# A nanobody against a Bacteroidales sugar epimerase

The site on this target, a dTDP-4-dehydrorhamnose 3,5-epimerase family protein from Bacteroidales, posed a mixed chemical problem. A stretch rich in proline, isoleucine and leucine lay beside a polar patch of lysines, glutamate, serine and histidine. The binder, a 122-residue nanobody, had to cover the first while replacing the water around the second with suitable partners. All structures here were computed, and every statement about binding came from a prediction of the interface, with nothing measured.

Target sequence: MDKITTIEGVSLSPLKQFVDERGAVFHVFRKLPDISQVEEVYISKVNFGVIKGWKKHSIMTQRFTVPYGAMEIVLFDDRNDSKTKGMFNRILLNDHDSYKQLIVPPNVWYAFRALSKEYSLLLNVADLIHDPKESEILPINTHLISYTWANIK

Starting nanobody: QVQLVETGGGLVQAGGSLRLSCAASGNIFFIYYMGWYRQAPGKQRELVAAIPSKGEPMYADSVQGRFTISRDNAKNAVYLQMNSLTPEDTAVYFCNAFVSDEDYPDFDYQYWGQGTQVTVSS

The predicted pose of the binder on its target:
Amino acid sequence: MDKITTIEGVSLSPLKQFVDERGAVFHVFRKLPDISQVEEVYISKVNFGVIKGWKKHSIMTQRFTVPYGAMEIVLFDDRNDSKTKGMFNRILLNDHDSYKQLIVPPNVWYAFRALSKEYSLLLNVADLIHDPKESEILPINTHLISYTWANIK
Amino acid sequence: QVQLVETGGGLVQAGGSLRLSCAASGNIFFIYYMGWYRQAPGKQRELVAAIPSKGEPMYADSVQGRFTISRDNAKNAVYLQMNSLTPEDTAVYFCNAFVSDEDYPDFDYQYWGQGTQVTVSS
């Protein structure tokens, strides 16, 4: 059984959607008064049922949103000094009734799976430009991170 | 483009040994990990062993203690020493690598070799 909790340092922030008969405007990032940097913004396009993972950054803080479709985002905590070490955080984000920004601090593993056809989009607002030397990737089926991916109906 | 080339498969009797090799070539900026998967007829592809750029090698439970993965960073190569082979190890073995592009964030590129057949007779 996977141990599910809210992982220490992980947070969700509300994001606004403004909808009318012409369409909608989705907020994706709005700088607050503190000193947050934005260095790179990109979209990961994920085909239905595909899982991307596992990855961990040692420096980067990431802000994930799902502006199209639906995603299961799974975090794993293997930090030695964490109160949630050994636990998973399961977050369901979409473009309608769960439109939020997920903030992933450094040193937390992440993976994500698209839940809606034919694809979903994950947008990342990162405070560091891509640098593979500050990150690690492990196979999705590694024994070091044993998460049970439920079947999609 | 990156290419993975496997060698070392073949037919061996139960209890025997084989050594698989895989070399990555092409425009290689950074390799997150290299490893081996296998696929027996009618079964799904499963992880056998992987060696990441940081940390220790990883092994499937079914091969722990019998198989050893190693790497040669100068050659961008990975090796799988397979000892005490049994007929249940019969499969096509695939080299796998996650390789960084300088500008490709997210999860970068995943590459697969063509596979090499390992057959263990009783």

Numbering ran sequentially along each chain and followed no antibody scheme. In the starting model, CDR1 and CDR2 lay along the target from P132 to L144, while CDR3 reached target H130, Y42, S44, K52 and K55. A script chose the mutations, and each step was made on and compared with the working design, the best so far.

## CDR1 and CDR2 near target P132

In step 1, the binder was altered by Y32L and K54R, and its predicted grip on the target loosened. L32 still touched target P132 and I137 but traded E136 for S135. R54 added hydrogen bonds to target S58 and the backbone of K133, while binder Y33 lost its packing on target I137 and L138. The lost nonpolar contact may have outweighed the new bonds, though neither mutation was tested alone.

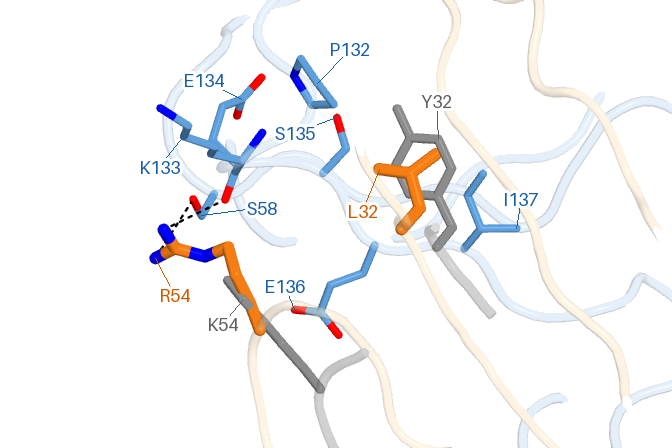
Y32L and K54R near target S58 and P132 to I137, with old side chains gray, new ones orange and target residues blue. Dashes in these pictures mark polar contacts in a single prediction; the text follows the consensus of the predictions, so the two can differ.

## CDR3 at the polar patch

For Y104S in step 2, the model indicated essentially unaltered binding. Y104 had made a backbone hydrogen bond to target H130, whereas S104 held no steady contact. The ring therefore seemed to contribute little, and the working design stayed as it was.

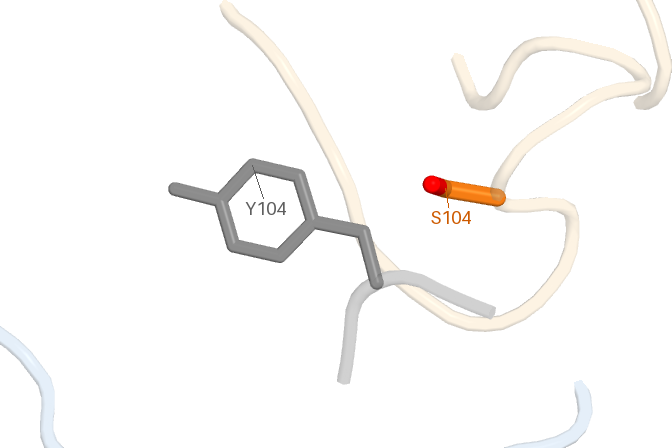
Y104S, with the old binder laid onto the new pose and no target residue near enough to draw.

Modeling suggested that, upon D106R in step 3, the binder roughly retained its affinity. The aspartate had formed a salt bridge with target K52 and a hydrogen bond to S44. Arginine instead paired with target E40 and hydrogen-bonded to Y42 and H130, although it sat near the like charge of K55. With both charges available on the target, one polar network apparently substituted for another. D106 was kept.

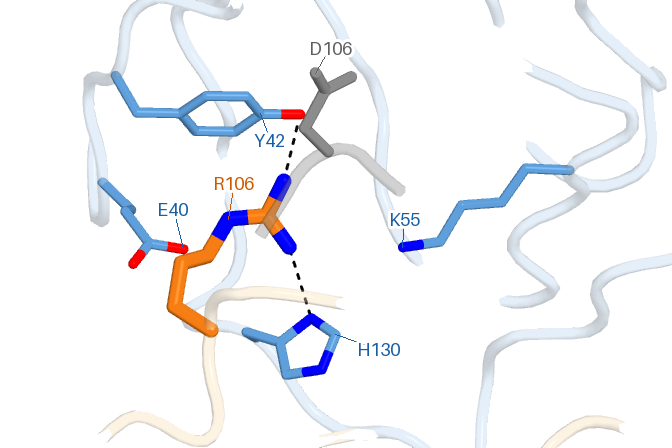
D106R among target E40, Y42, K55 and H130, with the old binder laid onto the new pose.

## CDR1 on the nonpolar stretch

With Y33W in step 4, predicted binding went down sharply. Y33 had rested against target I137, L138 and P139. The mutant could not be placed reliably on the target, so its contacts were unknown. The larger indole may not have fitted where tyrosine did.

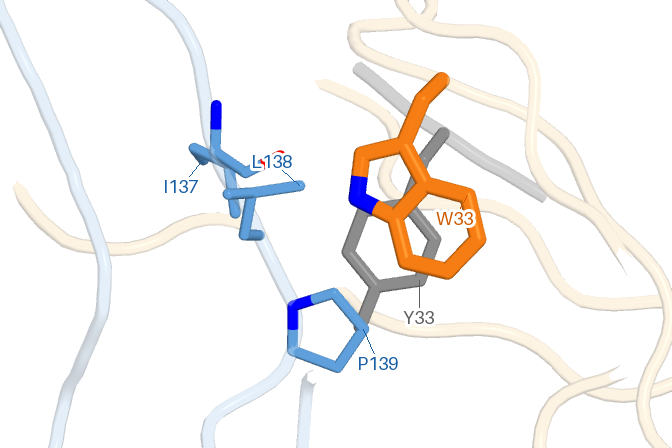
Y33W beside target I137, L138 and P139.

## CDR3 around target H130 and I137

Step 5 altered the binder by S100E and D108I, which loosened its modeled grip. E100 kept the hydrogen bond to target H130 and packed there instead of on P132. D108 had only grazed target K55 and H130, while I108 settled against I137. Binder Y33, Y104 and P105 each lost a contact, and the cost could not be assigned to either mutation.

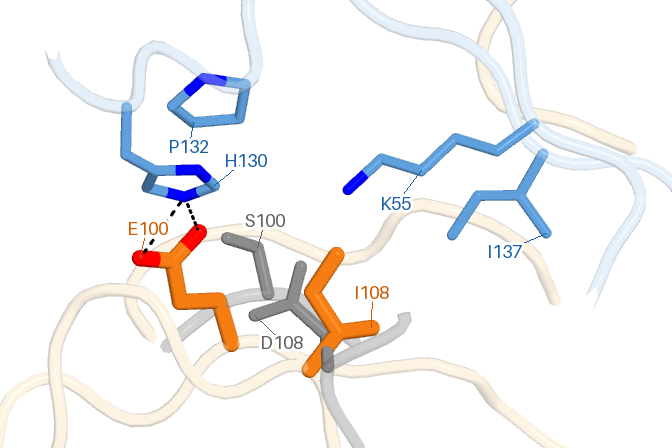
S100E and D108I with target K55, H130, P132 and I137.

The model output for S100Q in step 6 was impaired binding. Like serine, glutamine hydrogen-bonded to target H130 and touched P132. However, binder Y104 lost its backbone bond to target H130, and binder P105 left target Y42 and H130. The longer side chain may have disturbed the loop, though similar losses had been tolerated in step 2.

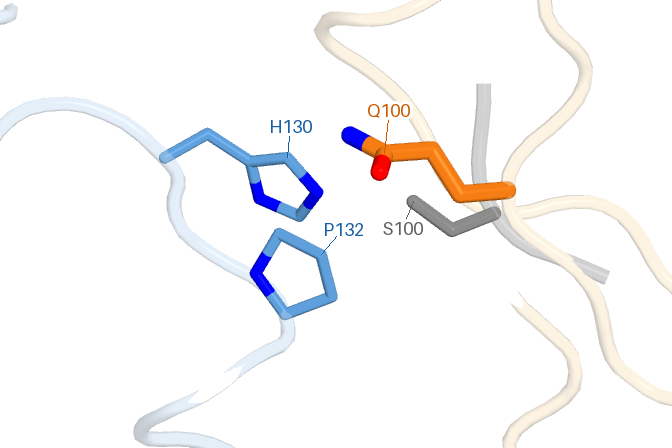
S100Q beside target H130 and P132.

Modeling suggested that, upon F98L and D103N in step 7, the binder gained affinity. L98 packed against target I137 as phenylalanine had, and N103 only brushed target H130, D131 and P132. Binder Y32 gained a hydrogen bond to target H130, and binder D106 gained a salt bridge with target K55, while a few other contacts lapsed. Removing a negative charge near target D131 may have helped, as may the smaller side chain at position 98. Both mutations entered the working design, their separate effects unknown.

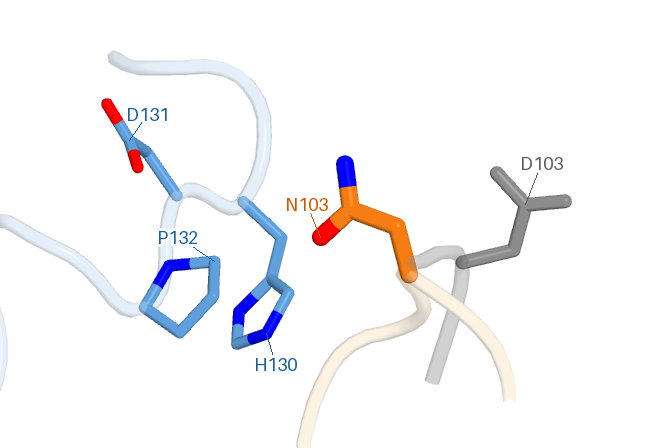
D103N near target H130, D131 and P132.

## CDR2 beside target L144

With M58I in step 8, predicted binding went up. Both side chains touched target T142 and L144, but isoleucine contacted L138 in place of P139. A branched, less flexible side chain plausibly settled onto this nonpolar surface at a lower cost in freedom of movement. I58 was carried forward.

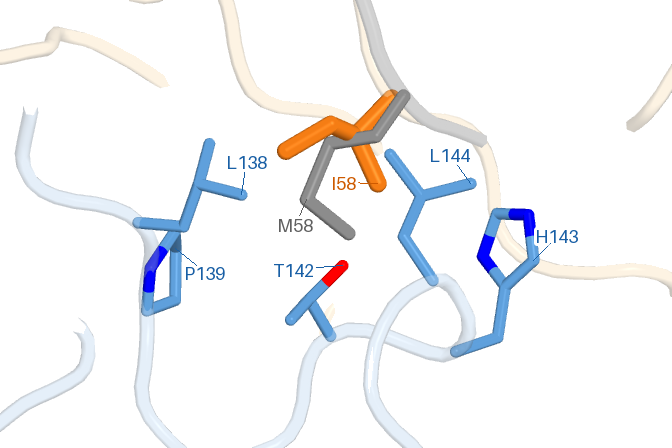
M58I with target L138, P139, T142, H143 and L144.

## CDR3 positions 100 and 104

In step 9, the binder was altered by S100E and Y104E, and its predicted grip stayed about the same. S100 by now had no steady contact, whereas E100 hydrogen-bonded to target H130 and packed on it and P132. E104 added a backbone bond to the same histidine. Binder Y32, L47 and A50 lost contacts, perhaps cancelling these gains, and the pair was not kept.

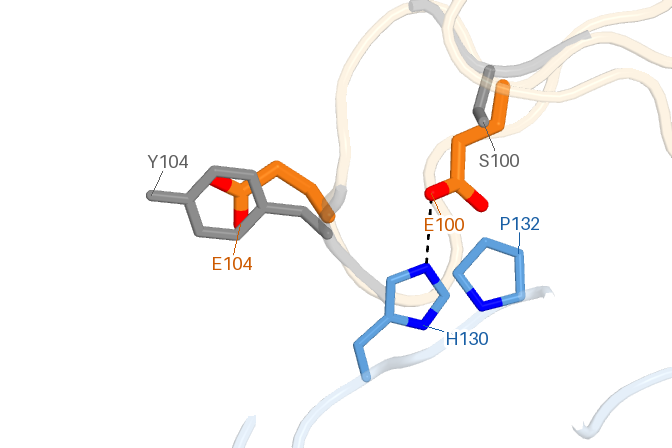
S100E and Y104E beside target H130 and P132.

For S100E alone in step 10, the model returned impaired binding. E100 made the same contacts as in step 9, and binder Y32 again lost its bond to target H130. This time binder P105 also came away from target E40 and Y42. The comparison suggested that Y104E had offset a cost of S100E.

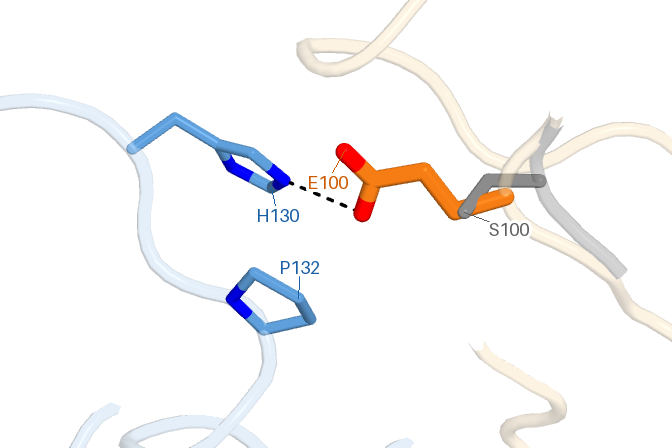
S100E next to target H130 and P132.

## The two flanks of the site

Modeling suggested that, upon I58Y and Y104K in step 11, the binder lost affinity. Y58 hydrogen-bonded to the backbone of target H143 but gave up L138, and K104 made a backbone bond to target H130. Binder Y33 and P52 also lost target L138. As in step 1, new hydrogen bonds seemed not to repay lost packing, though the two mutations were not separated.

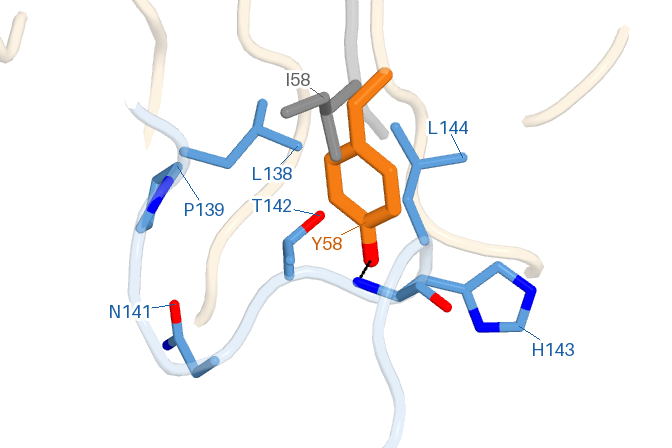
I58Y with target L138, P139 and N141 to L144.

With Y32N and P105Y in step 12, computed binding fell steeply. N32 kept target I137 but lost the tyrosine's contacts with H130 and P132. Y105 preserved the proline's packing partners and added bonds to target E40 and K55, yet the whole binder shifted. Either losing the CDR1 ring or freeing a loop constrained by proline could have unsettled it.

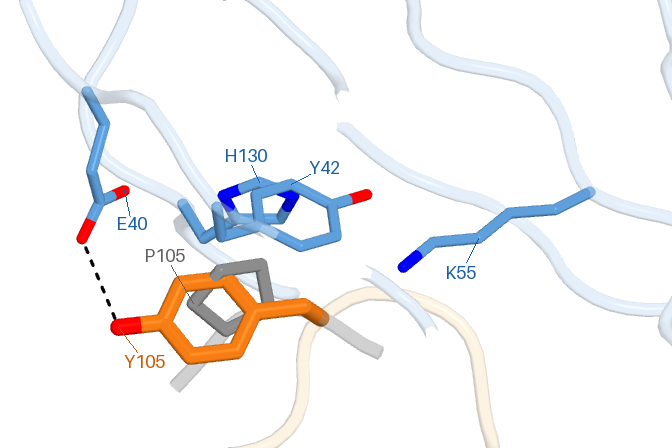
P105Y among target E40, Y42, K55 and H130.

## CDR3 between target K55 and I137

Step 13 altered the binder by D108I, and its predicted grip loosened greatly. In this working design, D108 formed a salt bridge with target K55, which isoleucine exchanged for packing on I137. Binder D106 also lost its bond to target S44, and binder P105 left target E40 and Y42. The carboxylate probably helped hold CDR3 against the polar patch.

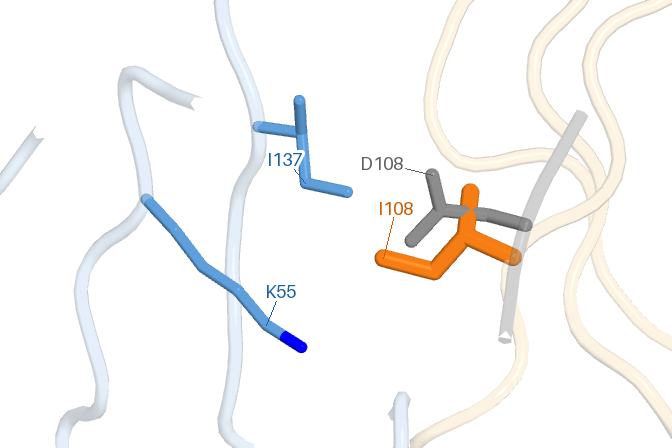
D108I with target K55 and I137.

## The loops along target P132 to P139

The model output for F29Y and S100E in step 14 was improved binding, and both joined the working design. Y29 packed on target P132 as phenylalanine had, and E100 bonded to target H130. Binder L98 gained target L138 and P139, while binder Y33 and L47 lost some packing. Because S100E alone had hurt the same design, F29Y appeared to make the difference, at least alongside E100. Its own contacts did not explain why.

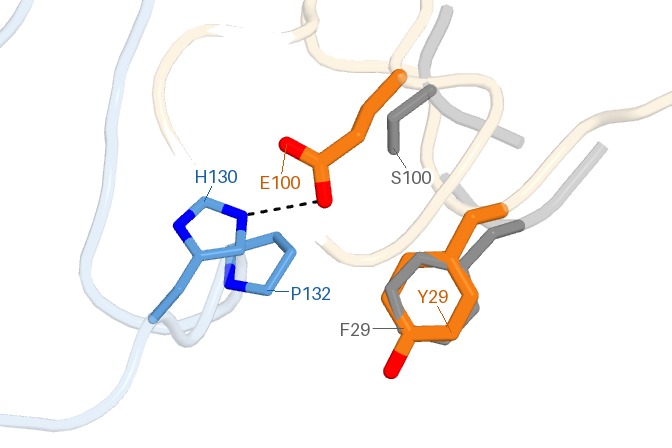
F29Y and S100E beside target H130 and P132.

Modeling suggested that, upon Y32F and L98W in step 15, the binder lost much of its affinity. F32 kept target P132 and I137 but lost S135. Where leucine had covered target I137, L138 and P139, W98 merely grazed I137, and the binder shifted. The bulk of tryptophan was a plausible cause, although the missing hydroxyl at position 32 could not be excluded.

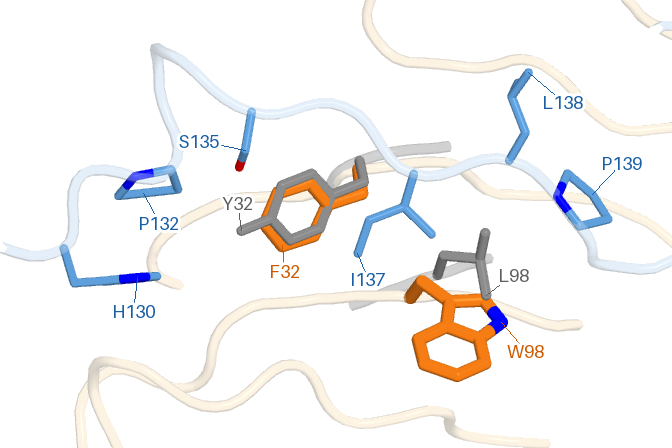
Y32F and L98W with target H130, P132, S135 and I137 to P139.

With P52L in step 16, predicted binding went down. Leucine packed on target L138, which proline had hardly reached, but binder Y33 lost that same residue. Binder K54 traded its bond to the target K133 backbone for a salt bridge with E136. Leucine may have crowded binder Y33 or changed the shape of CDR2.

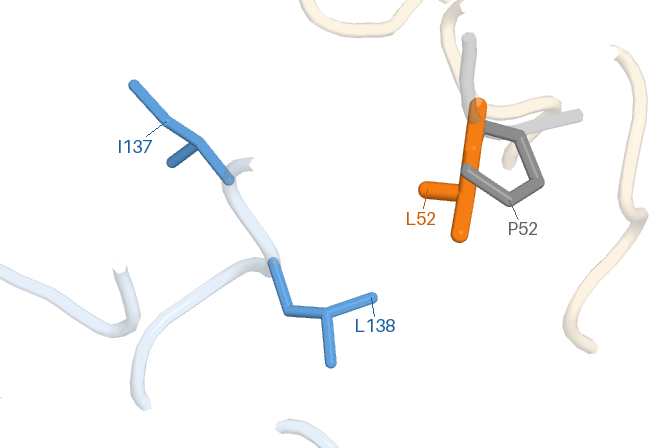
P52L beside target I137 and L138.

## The whole interface

The best design came from step 14 and carried F29Y, M58I, F98L, S100E and D103N. It was predicted to bind far better than the starting nanobody, and its interface was modeled with confidence.

Final nanobody: QVQLVETGGGLVQAGGSLRLSCAASGNIYFIYYMGWYRQAPGKQRELVAAIPSKGEPIYADSVQGRFTISRDNAKNAVYLQMNSLTPEDTAVYFCNALVEDENYPDFDYQYWGQGTQVTVSS

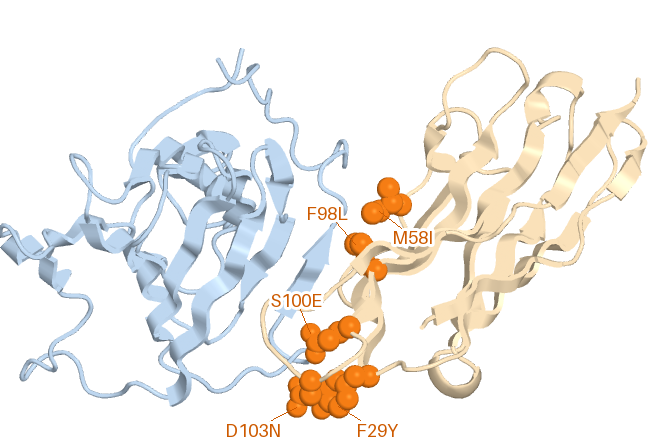
The final complex, with the target pale blue, the binder pale orange and side chains that differ from the start as orange spheres.

Along target P132 to L144, the predictions favored aromatic rings at binder positions 29, 32 and 33, all tyrosines in the best design, and medium-sized aliphatic side chains at 58 and 98. At the polar patch, they favored binder D108 paired with target K55. Binder D106 engaged target S44, K52 and K55, although arginine had served about as well there in the starting design. Neutral N103 was favored together with L98, E100 brought a gain only with Y29, and position 104 appeared tolerant.

The predictions went against designs with tryptophan at binder position 33 or 98, isoleucine at 108, a longer side chain at 100 on its own, or replacements for the prolines at 52 and 105. The evidence at 98 and 105 came only from paired mutations. Overall, they favored preserving the fit on the nonpolar stretch and the charge pairing of CDR3 over adding hydrogen bonds at their expense.